# Nanobody design against a SAR324 transposase InsH domain protein

The target was the transposase InsH N-terminal domain-containing protein of a SAR324 cluster bacterium.

Target sequence: MKGKSPDSSQTSFLLMNGLCEQLNPRHSIYQLSKIIDWESLENDFTRLYSRRGRPAKPVRLMISLLLLKQLHDLSDDQVVEGWIENPYWQLLSGEHELQWSAPVASSDLTHFRKSVLVKRVPRVS

Starting nanobody, numbered sequentially along the chain: EVQLVESGGGLVQPGGSLRLSCAASGGTSSSGIDGWFRQAPGKEREFVAAINESKDKWAYADSVKGRFTISADNSKNTAYLQMNSLKPEDTAVYYCAKLLLIFLFDWGQGTLVTVSS

Co-folded model of the target and the binder:
Amino acid sequence: MKGKSPDSSQTSFLLMNGLCEQLNPRHSIYQLSKIIDWESLENDFTRLYSRRGRPAKPVRLMISLLLLKQLHDLSDDQVVEGWIENPYWQLLSGEHELQWSAPVASSDLTHFRKSVLVKRVPRVS
Amino acid sequence: EVQLVESGGGLVQPGGSLRLSCAASGGTSSSGIDGWFRQAPGKEREFVAAINESKDKWAYADSVKGRFTISADNSKNTAYLQMNSLKPEDTAVYYCAKLLLIFLFDWGQGTLVTVSS
């Protein structure tokens, strides 16, 4: 009854059946998730917050919540609650499968937002 | 701080064309994403187009595909939205944005586009 190892091939199969395969690719949030260069954004964020380099929370998740908050003019509480109900917002945040619970407490988002405001991104020249 | 100035709006007849510009100033470093959004009276702001020029990627809302073209000129720190075959439902205030980090993501003042006979 021991099935095949879910290492490489099973993991690839599971990823192909996730949110991005089930959601409408014409949706504006879906499209935004594909054109944002998350790797570069995360690298830039880590460089600006050069303590340890060990993120306590996924940077993509936190930035996505702030982006959604700005796009929809929401409070921290509203965007966290909306995230649970919106699979496109979960896709934007880097989730591969539907999530049933809040990804962070709204107070964690508030703290993150305030710490990012204190450290402004310097200009690139 | 980055300041964004939209221009190029105006009154145009259905079927006409306009070219919007978004000039960024204020010295921020941004090789991010240039985006256009719009807000019609009494409606929520909606996505129109975005371009990530460094990755050669772009996206358009379904309502504007085939009619609008976004582009960027990083040497001038300016993004453009070419709007062709305009319809009355395109009437809105158009905003540009730079999507680097949310706290560097400021809306511009907006430029009004009115499409009517």

All structures and changes in binding were predicted by computer, and none was measured.

## G32→Y and F105→L

With G32→Y in CDR1 and F105→L in CDR3, the nanobody scored about level with the starting design, which remained the current lead. Where glycine had made no lasting contact, Y32 lay against target S40, L41 and D44 and hydrogen-bonded to D44. Leucine, however, only grazed target Q70, on which F105 had rested. A gain and a loss may have cancelled.

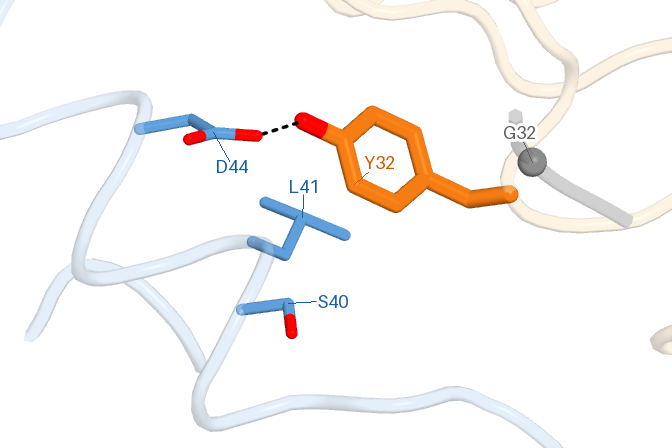
G32→Y, with the old residue in gray, the new one in orange and target S40, L41 and D44 in blue. These views use one predicted model apiece and draw its polar contacts as dashes; some don't hold up in repeat predictions, and the text doesn't count them.

## S29→N and F105→W

Predicted affinity decreased with S29→N in CDR1 and F105→W in CDR3. Binder position 29 stayed off the interface. The tryptophan kept contact with target Q70, added a backbone hydrogen bond to it and reached target L67, while the pose shifted. These added contacts did not explain the decline.

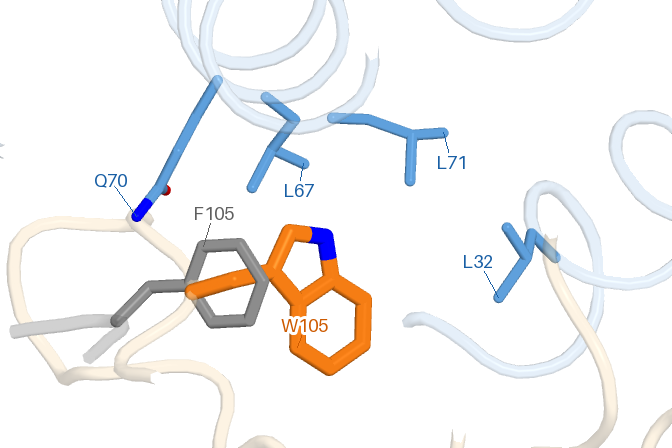
F105→W beside target L32, L67, Q70 and L71.

## G32→Y and K55→H

The variant pairing G32→Y with K55→H in CDR2 was expected to be a stronger binder and became the current lead. Y32 again hydrogen-bonded to target D44, this time resting against target L41 and R123. Histidine gave up the lysine's salt bridge to target D37, so that bridge appeared dispensable. Tyrosine plausibly suited this mixed patch by offering a ring to the leucine and a hydroxyl to the aspartate, although it was not tested alone.

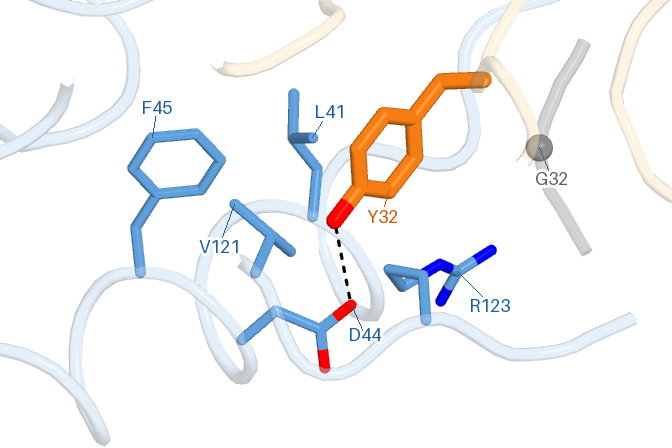
G32→Y among target L41, D44, F45, V121 and R123.

## S30→H and Y32→S

Two CDR1 replacements, S30→H and Y32→S, were predicted to destabilize the complex. Binder S32 only brushed target L41 and made no bond to D44, probably because serine was too short to put its hydroxyl where tyrosine's had been. Binder position 30 also lost its faint contact with target R123 and S125.

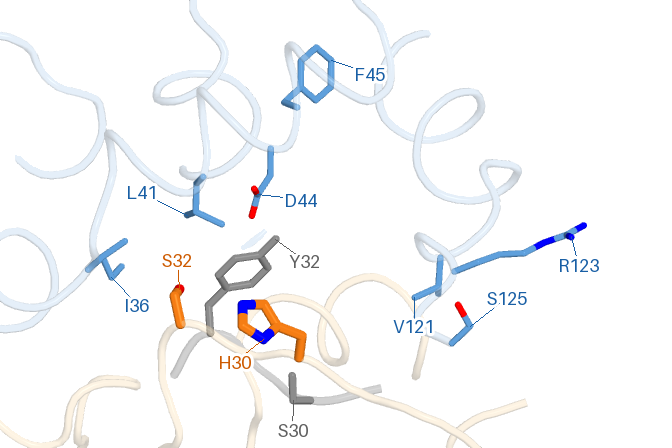
Y32→S and S30→H near target L41, D44, R123 and S125.

## Y32→I and A59→N

Combining Y32→I with A59→N in CDR2 gave a variant that scored far below the current lead. Isoleucine retained none of the tyrosine's contacts. Binder A59 had sat against target Q31, whereas the larger, polar asparagine only skimmed Q31, K34 and I35. Either loss could have mattered.

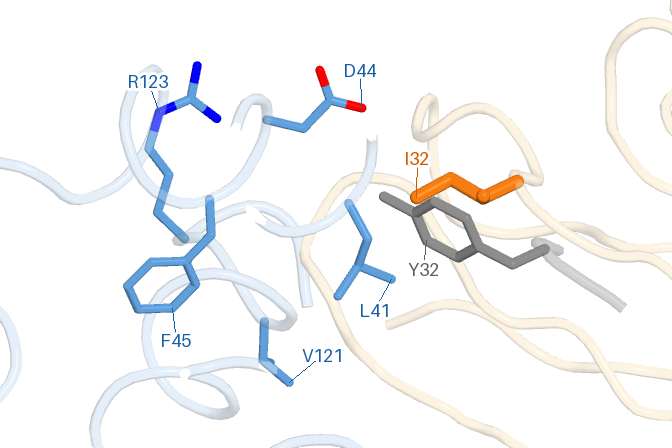
Y32→I with target L41, D44 and R123.

## A59→L and F103→I

By the model, A59→L in CDR2 with F103→I in CDR3 made the nanobody far less likely to bind. L59 reached target I35 as well as Q31, but the backbone of neighboring binder Y60 lost its hydrogen bond to Q31, perhaps through crowding. Isoleucine at binder position 103 lost a marginal contact with target Q70, and binder L104 left target L117.

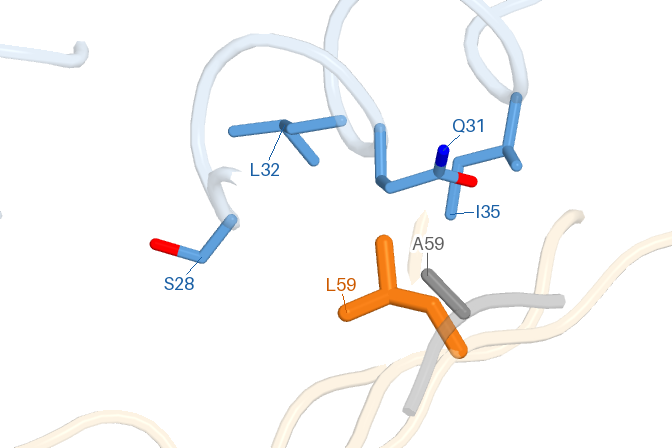
A59→L beside target S28, Q31, L32 and I35.

## Y32→F and A59→S

Predicted affinity fell sharply with Y32→F and A59→S. Although binder S59 gained a hydrogen bond to target Q31, F32 had no stable contact in the shifted pose. Phenylalanine lacks only tyrosine's hydroxyl, which suggested that the bond to target D44 held the ring in place. Yet all three variants replacing binder A59 had dropped steeply, so the blame could not be assigned.

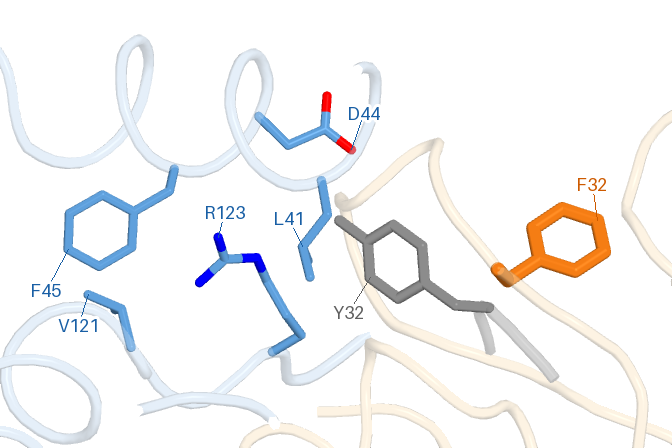
Y32→F with target L41, D44 and R123.

## I51→V and L100→W

The variant carrying I51→V in CDR2 and L100→W in CDR3 was expected to be a weaker binder. Valine grazed target I35 as isoleucine had, and neither side chain at binder position 100 engaged the target. The cost may have been indirect: the pose moved, separating binder L99 from target L67 and binder I102 from target R120, though other CDR3 contacts formed.

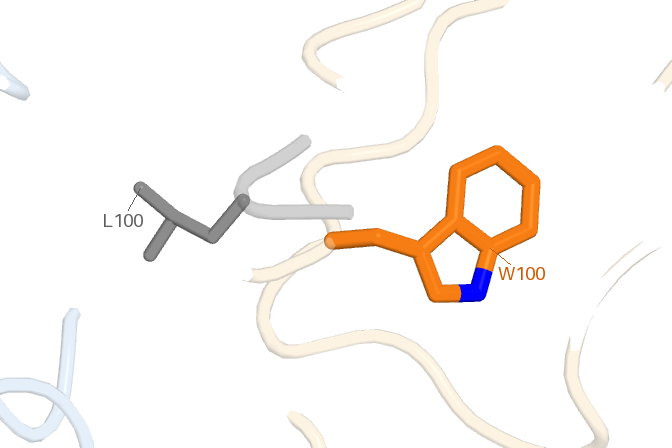
L100→W, with the old binder laid onto the new pose and no target residue near enough to draw.

## S30→D and A50→F

S30→D in CDR1 and A50→F in CDR2 together scored below the current lead. Alanine had hardly reached target L32 and I35, while phenylalanine lay against both and against target S28. Binder D30 remained peripheral, near target R123. The contacts offered no clear reason for the decline.

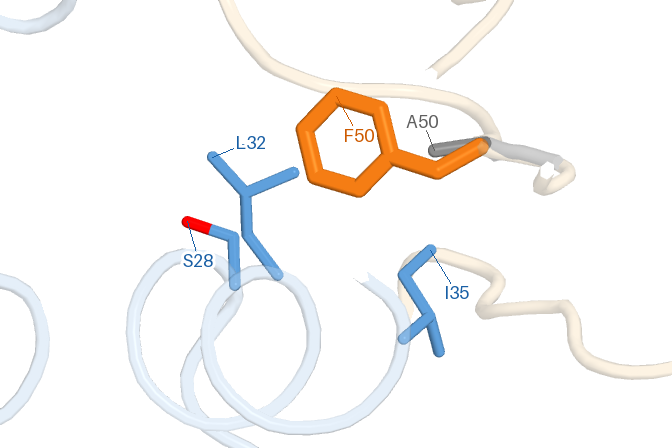
A50→F beside target S28, L32 and I35.

## I51→W and L99→V

I51→W in CDR2 and L99→V in CDR3 were predicted to destabilize the complex greatly. For all its bulk, tryptophan still only brushed target I35. Valine lost the leucine's contact with target L67, suggesting that this hydrophobic surface needed the longer side chain, though the tryptophan may also have fitted poorly within the nanobody.

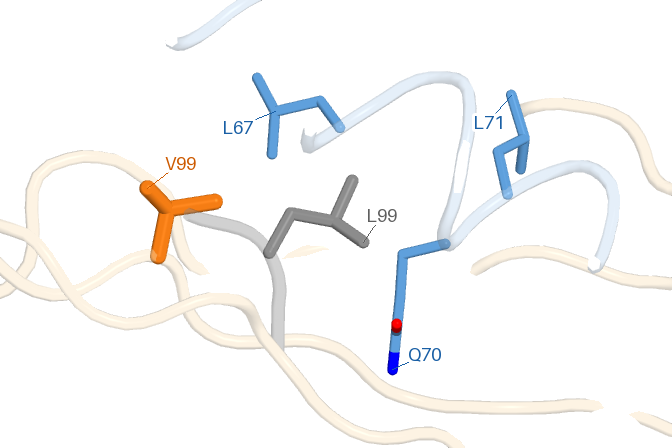
L99→V near target L67, Q70 and L71.

## I51→Q and K57→L

With I51→Q and K57→L, both in CDR2, predicted affinity decreased. Each position met target I35 much as before. The pose shifted, however, and binder Y32 lost its hold on target L41 and D44, which may have outweighed contacts gained elsewhere.

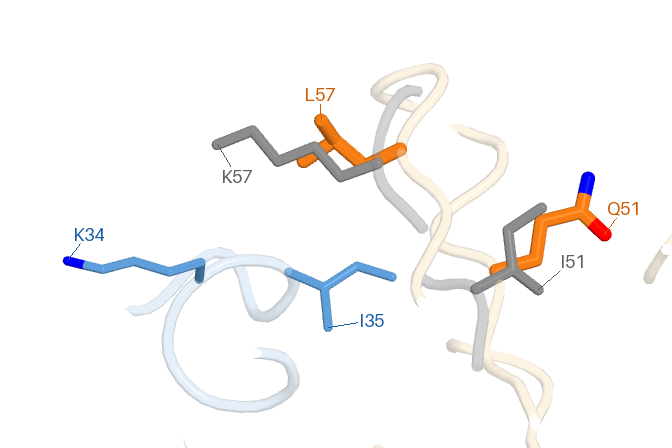
K57→L and I51→Q beside target K34 and I35.

## A50→W and H55→R

The CDR2 replacements A50→W and H55→R were predicted to stabilize the complex, and both joined Y32 in the current lead. W50 spanned target L32, I35 and L71 and hydrogen-bonded to the backbone of target S28. An indole offers a broad nonpolar face plus an NH donor, which the earlier phenylalanine lacked. Binder F105 also gained contact with target L71, and binder D106 a hydrogen bond to target Q70. Binder R55 had no persistent partner, making tryptophan the likelier contributor, though unproven.

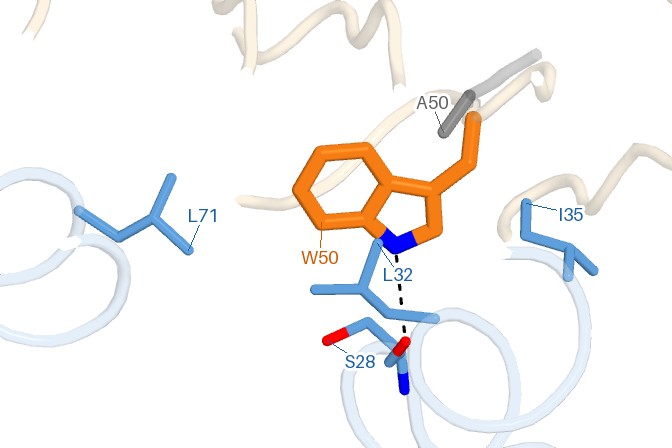
A50→W among target S28, L32, I35 and L71.

## W50→A and F105→L

Reverting W50→A alongside F105→L in CDR3 was expected to give a far weaker binder. Alanine surrendered the bond to target S28 and most of the hydrophobic contact. L105 kept its backbone hydrogen bond to target Q70 but no longer pressed against Q70 or L71. Both aromatic rings had met target L71, so their losses may have compounded.

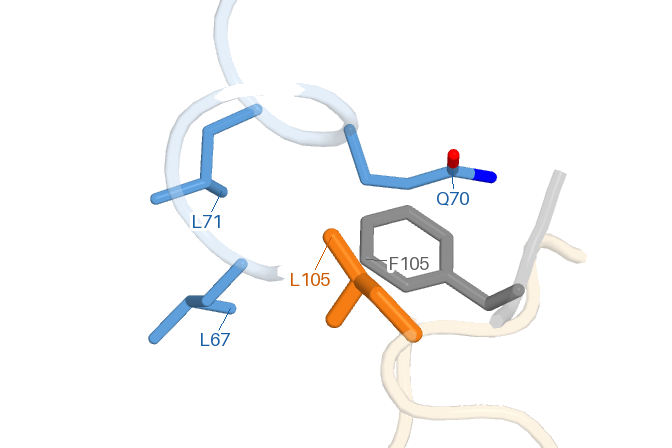
F105→L near target L67, Q70 and L71.

## S29→G and I102→N

Predicted affinity was essentially unchanged by S29→G in CDR1 and I102→N in CDR3, and neither was kept. Binder position 29 again touched nothing consistently. I102 had only skimmed target L48, Y49, V116 and L117, so asparagine had little to lose. Binder F103 settled onto target L41, D44 and F45 in the new pose, possibly offsetting losses elsewhere.

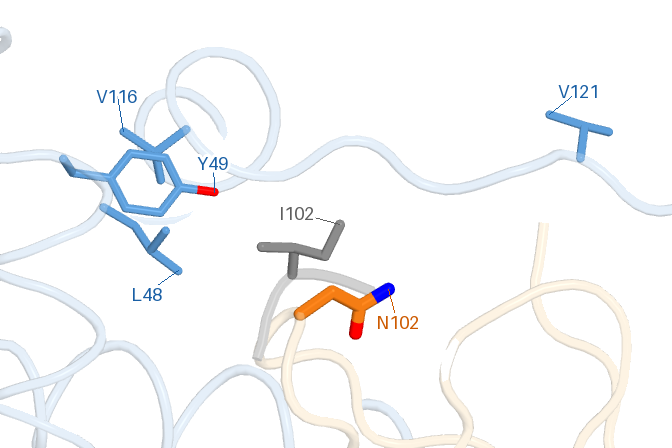
I102→N near target L48, Y49, V116 and V121.

## K57→Q and L101→Y

The model rated the variant with K57→Q in CDR2 and L101→Y in CDR3 less likely to bind. Glutamine preserved the contact with target I35. Binder L101 had nestled against target D44, F45 and L48, but tyrosine kept only L48, perhaps because its rigid ring fitted less well. Binder N52 and D106 also lost their hydrogen bonds to the target.

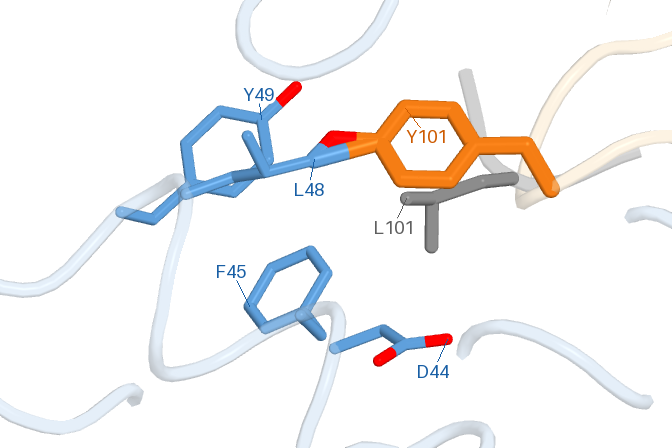
L101→Y beside target D44, F45, L48 and Y49.

## S29→F and F105→L

A variant with S29→F in CDR1 and F105→L in CDR3 scored below the current lead. Even phenylalanine found no partner from binder position 29. L105 lost the backbone bond to target Q70 and the contact with target L71, making the missing ring at 105 the more plausible cause.

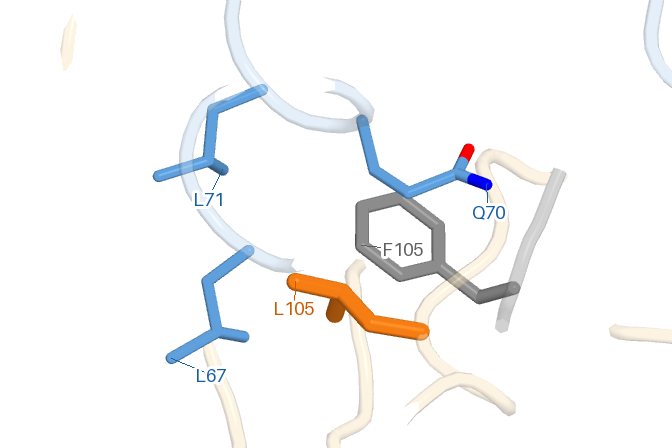
F105→L with target L67, Q70 and L71.

## W50→L and L101→V

W50→L in CDR2 and L101→V in CDR3 brought a large decrease in predicted affinity. Leucine still met target L32 and I35, but neither reached L71 nor bonded to S28. Valine lost contact with target D44, F45 and L48. Hydrophobic character apparently did not suffice without reach.

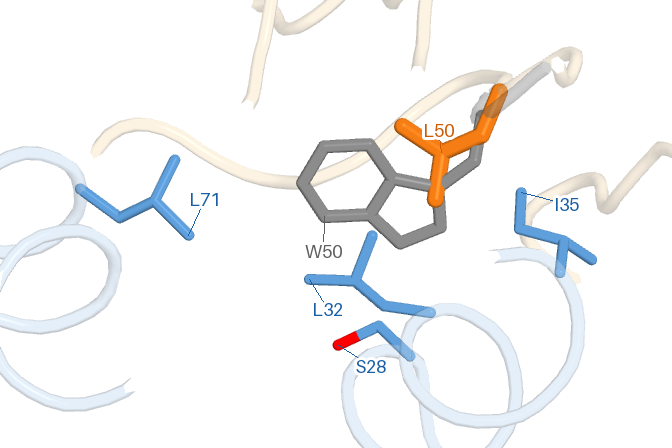
W50→L among target S28, L32, I35 and L71.

## I33→L and I51→V

I33→L in CDR1 with I51→V in CDR2 was expected to weaken binding. Binder L33 held target L32 and I36 but released I35, while V51 remained marginal. Binder W50 also lost its bond to target S28, hinting that isoleucine's branching helped seat the indole.

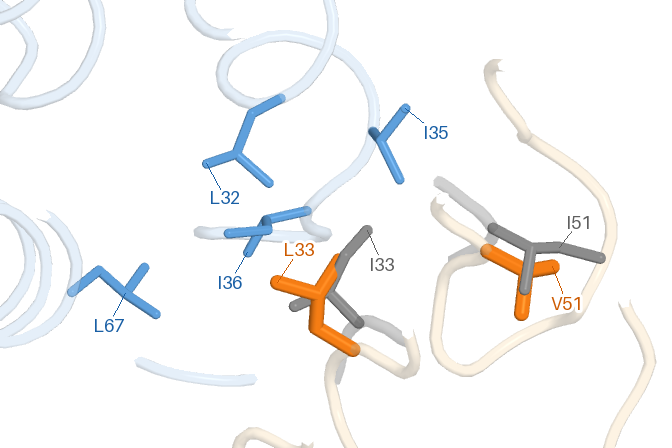
I33→L and I51→V near target L32, I35, I36 and L67.

## The final design: G32→Y, A50→W and K55→R

The best design was the variant made by A50→W and H55→R, which also carried the earlier G32→Y. It scored far above the starting nanobody, and its interface was predicted with confidence.

Final sequence: EVQLVESGGGLVQPGGSLRLSCAASGGTSSSYIDGWFRQAPGKEREFVAWINESRDKWAYADSVKGRFTISADNSKNTAYLQMNSLKPEDTAVYYCAKLLLIFLFDWGQGTLVTVSS

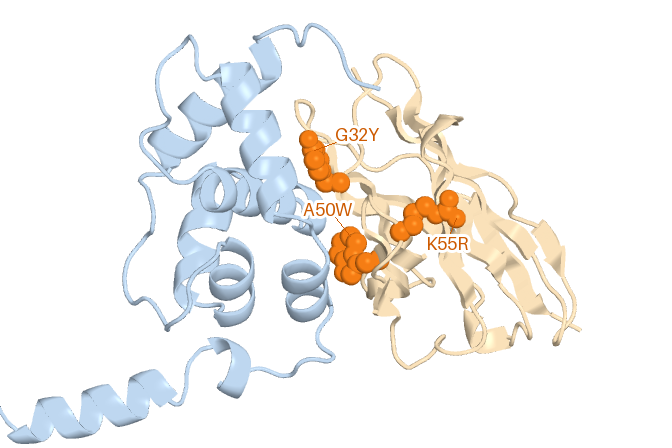
The final complex, with the target in pale blue, the binder in pale orange and side chains changed from the start as orange spheres.

## What this target wants from a binder

The predictions favored hydrophobic coverage supported by hydrogen bonds, although paired replacements left each preference an inference. Two aromatics supplied both: tyrosine at binder position 32, facing target L41 and D44, and tryptophan at 50, bridging target L32, I35 and L71 while bonding to the S28 backbone. Binder I33 covered target L32, I35 and I36, and a small alanine at binder position 59 suited target Q31.

In CDR3, the predictions favored leucines at 99 and 101, reaching target L67 and the D44, F45 and L48 patch respectively, and phenylalanine at 105 against target Q70 and L71. Binder framework residues R45 and D62 added salt bridges to target D73 and R26, but were never varied. Binder positions 29 and 55 made no steady contact in the final design, and 102 appeared tolerant.

The predictions argued against shrinking binder residues 50, 99 or 101, putting tyrosine at 101, removing the hydroxyl or ring of Y32, and replacing I33, I51, A59 or F105. Extra bulk or additional contacts alone did not reliably raise predicted affinity.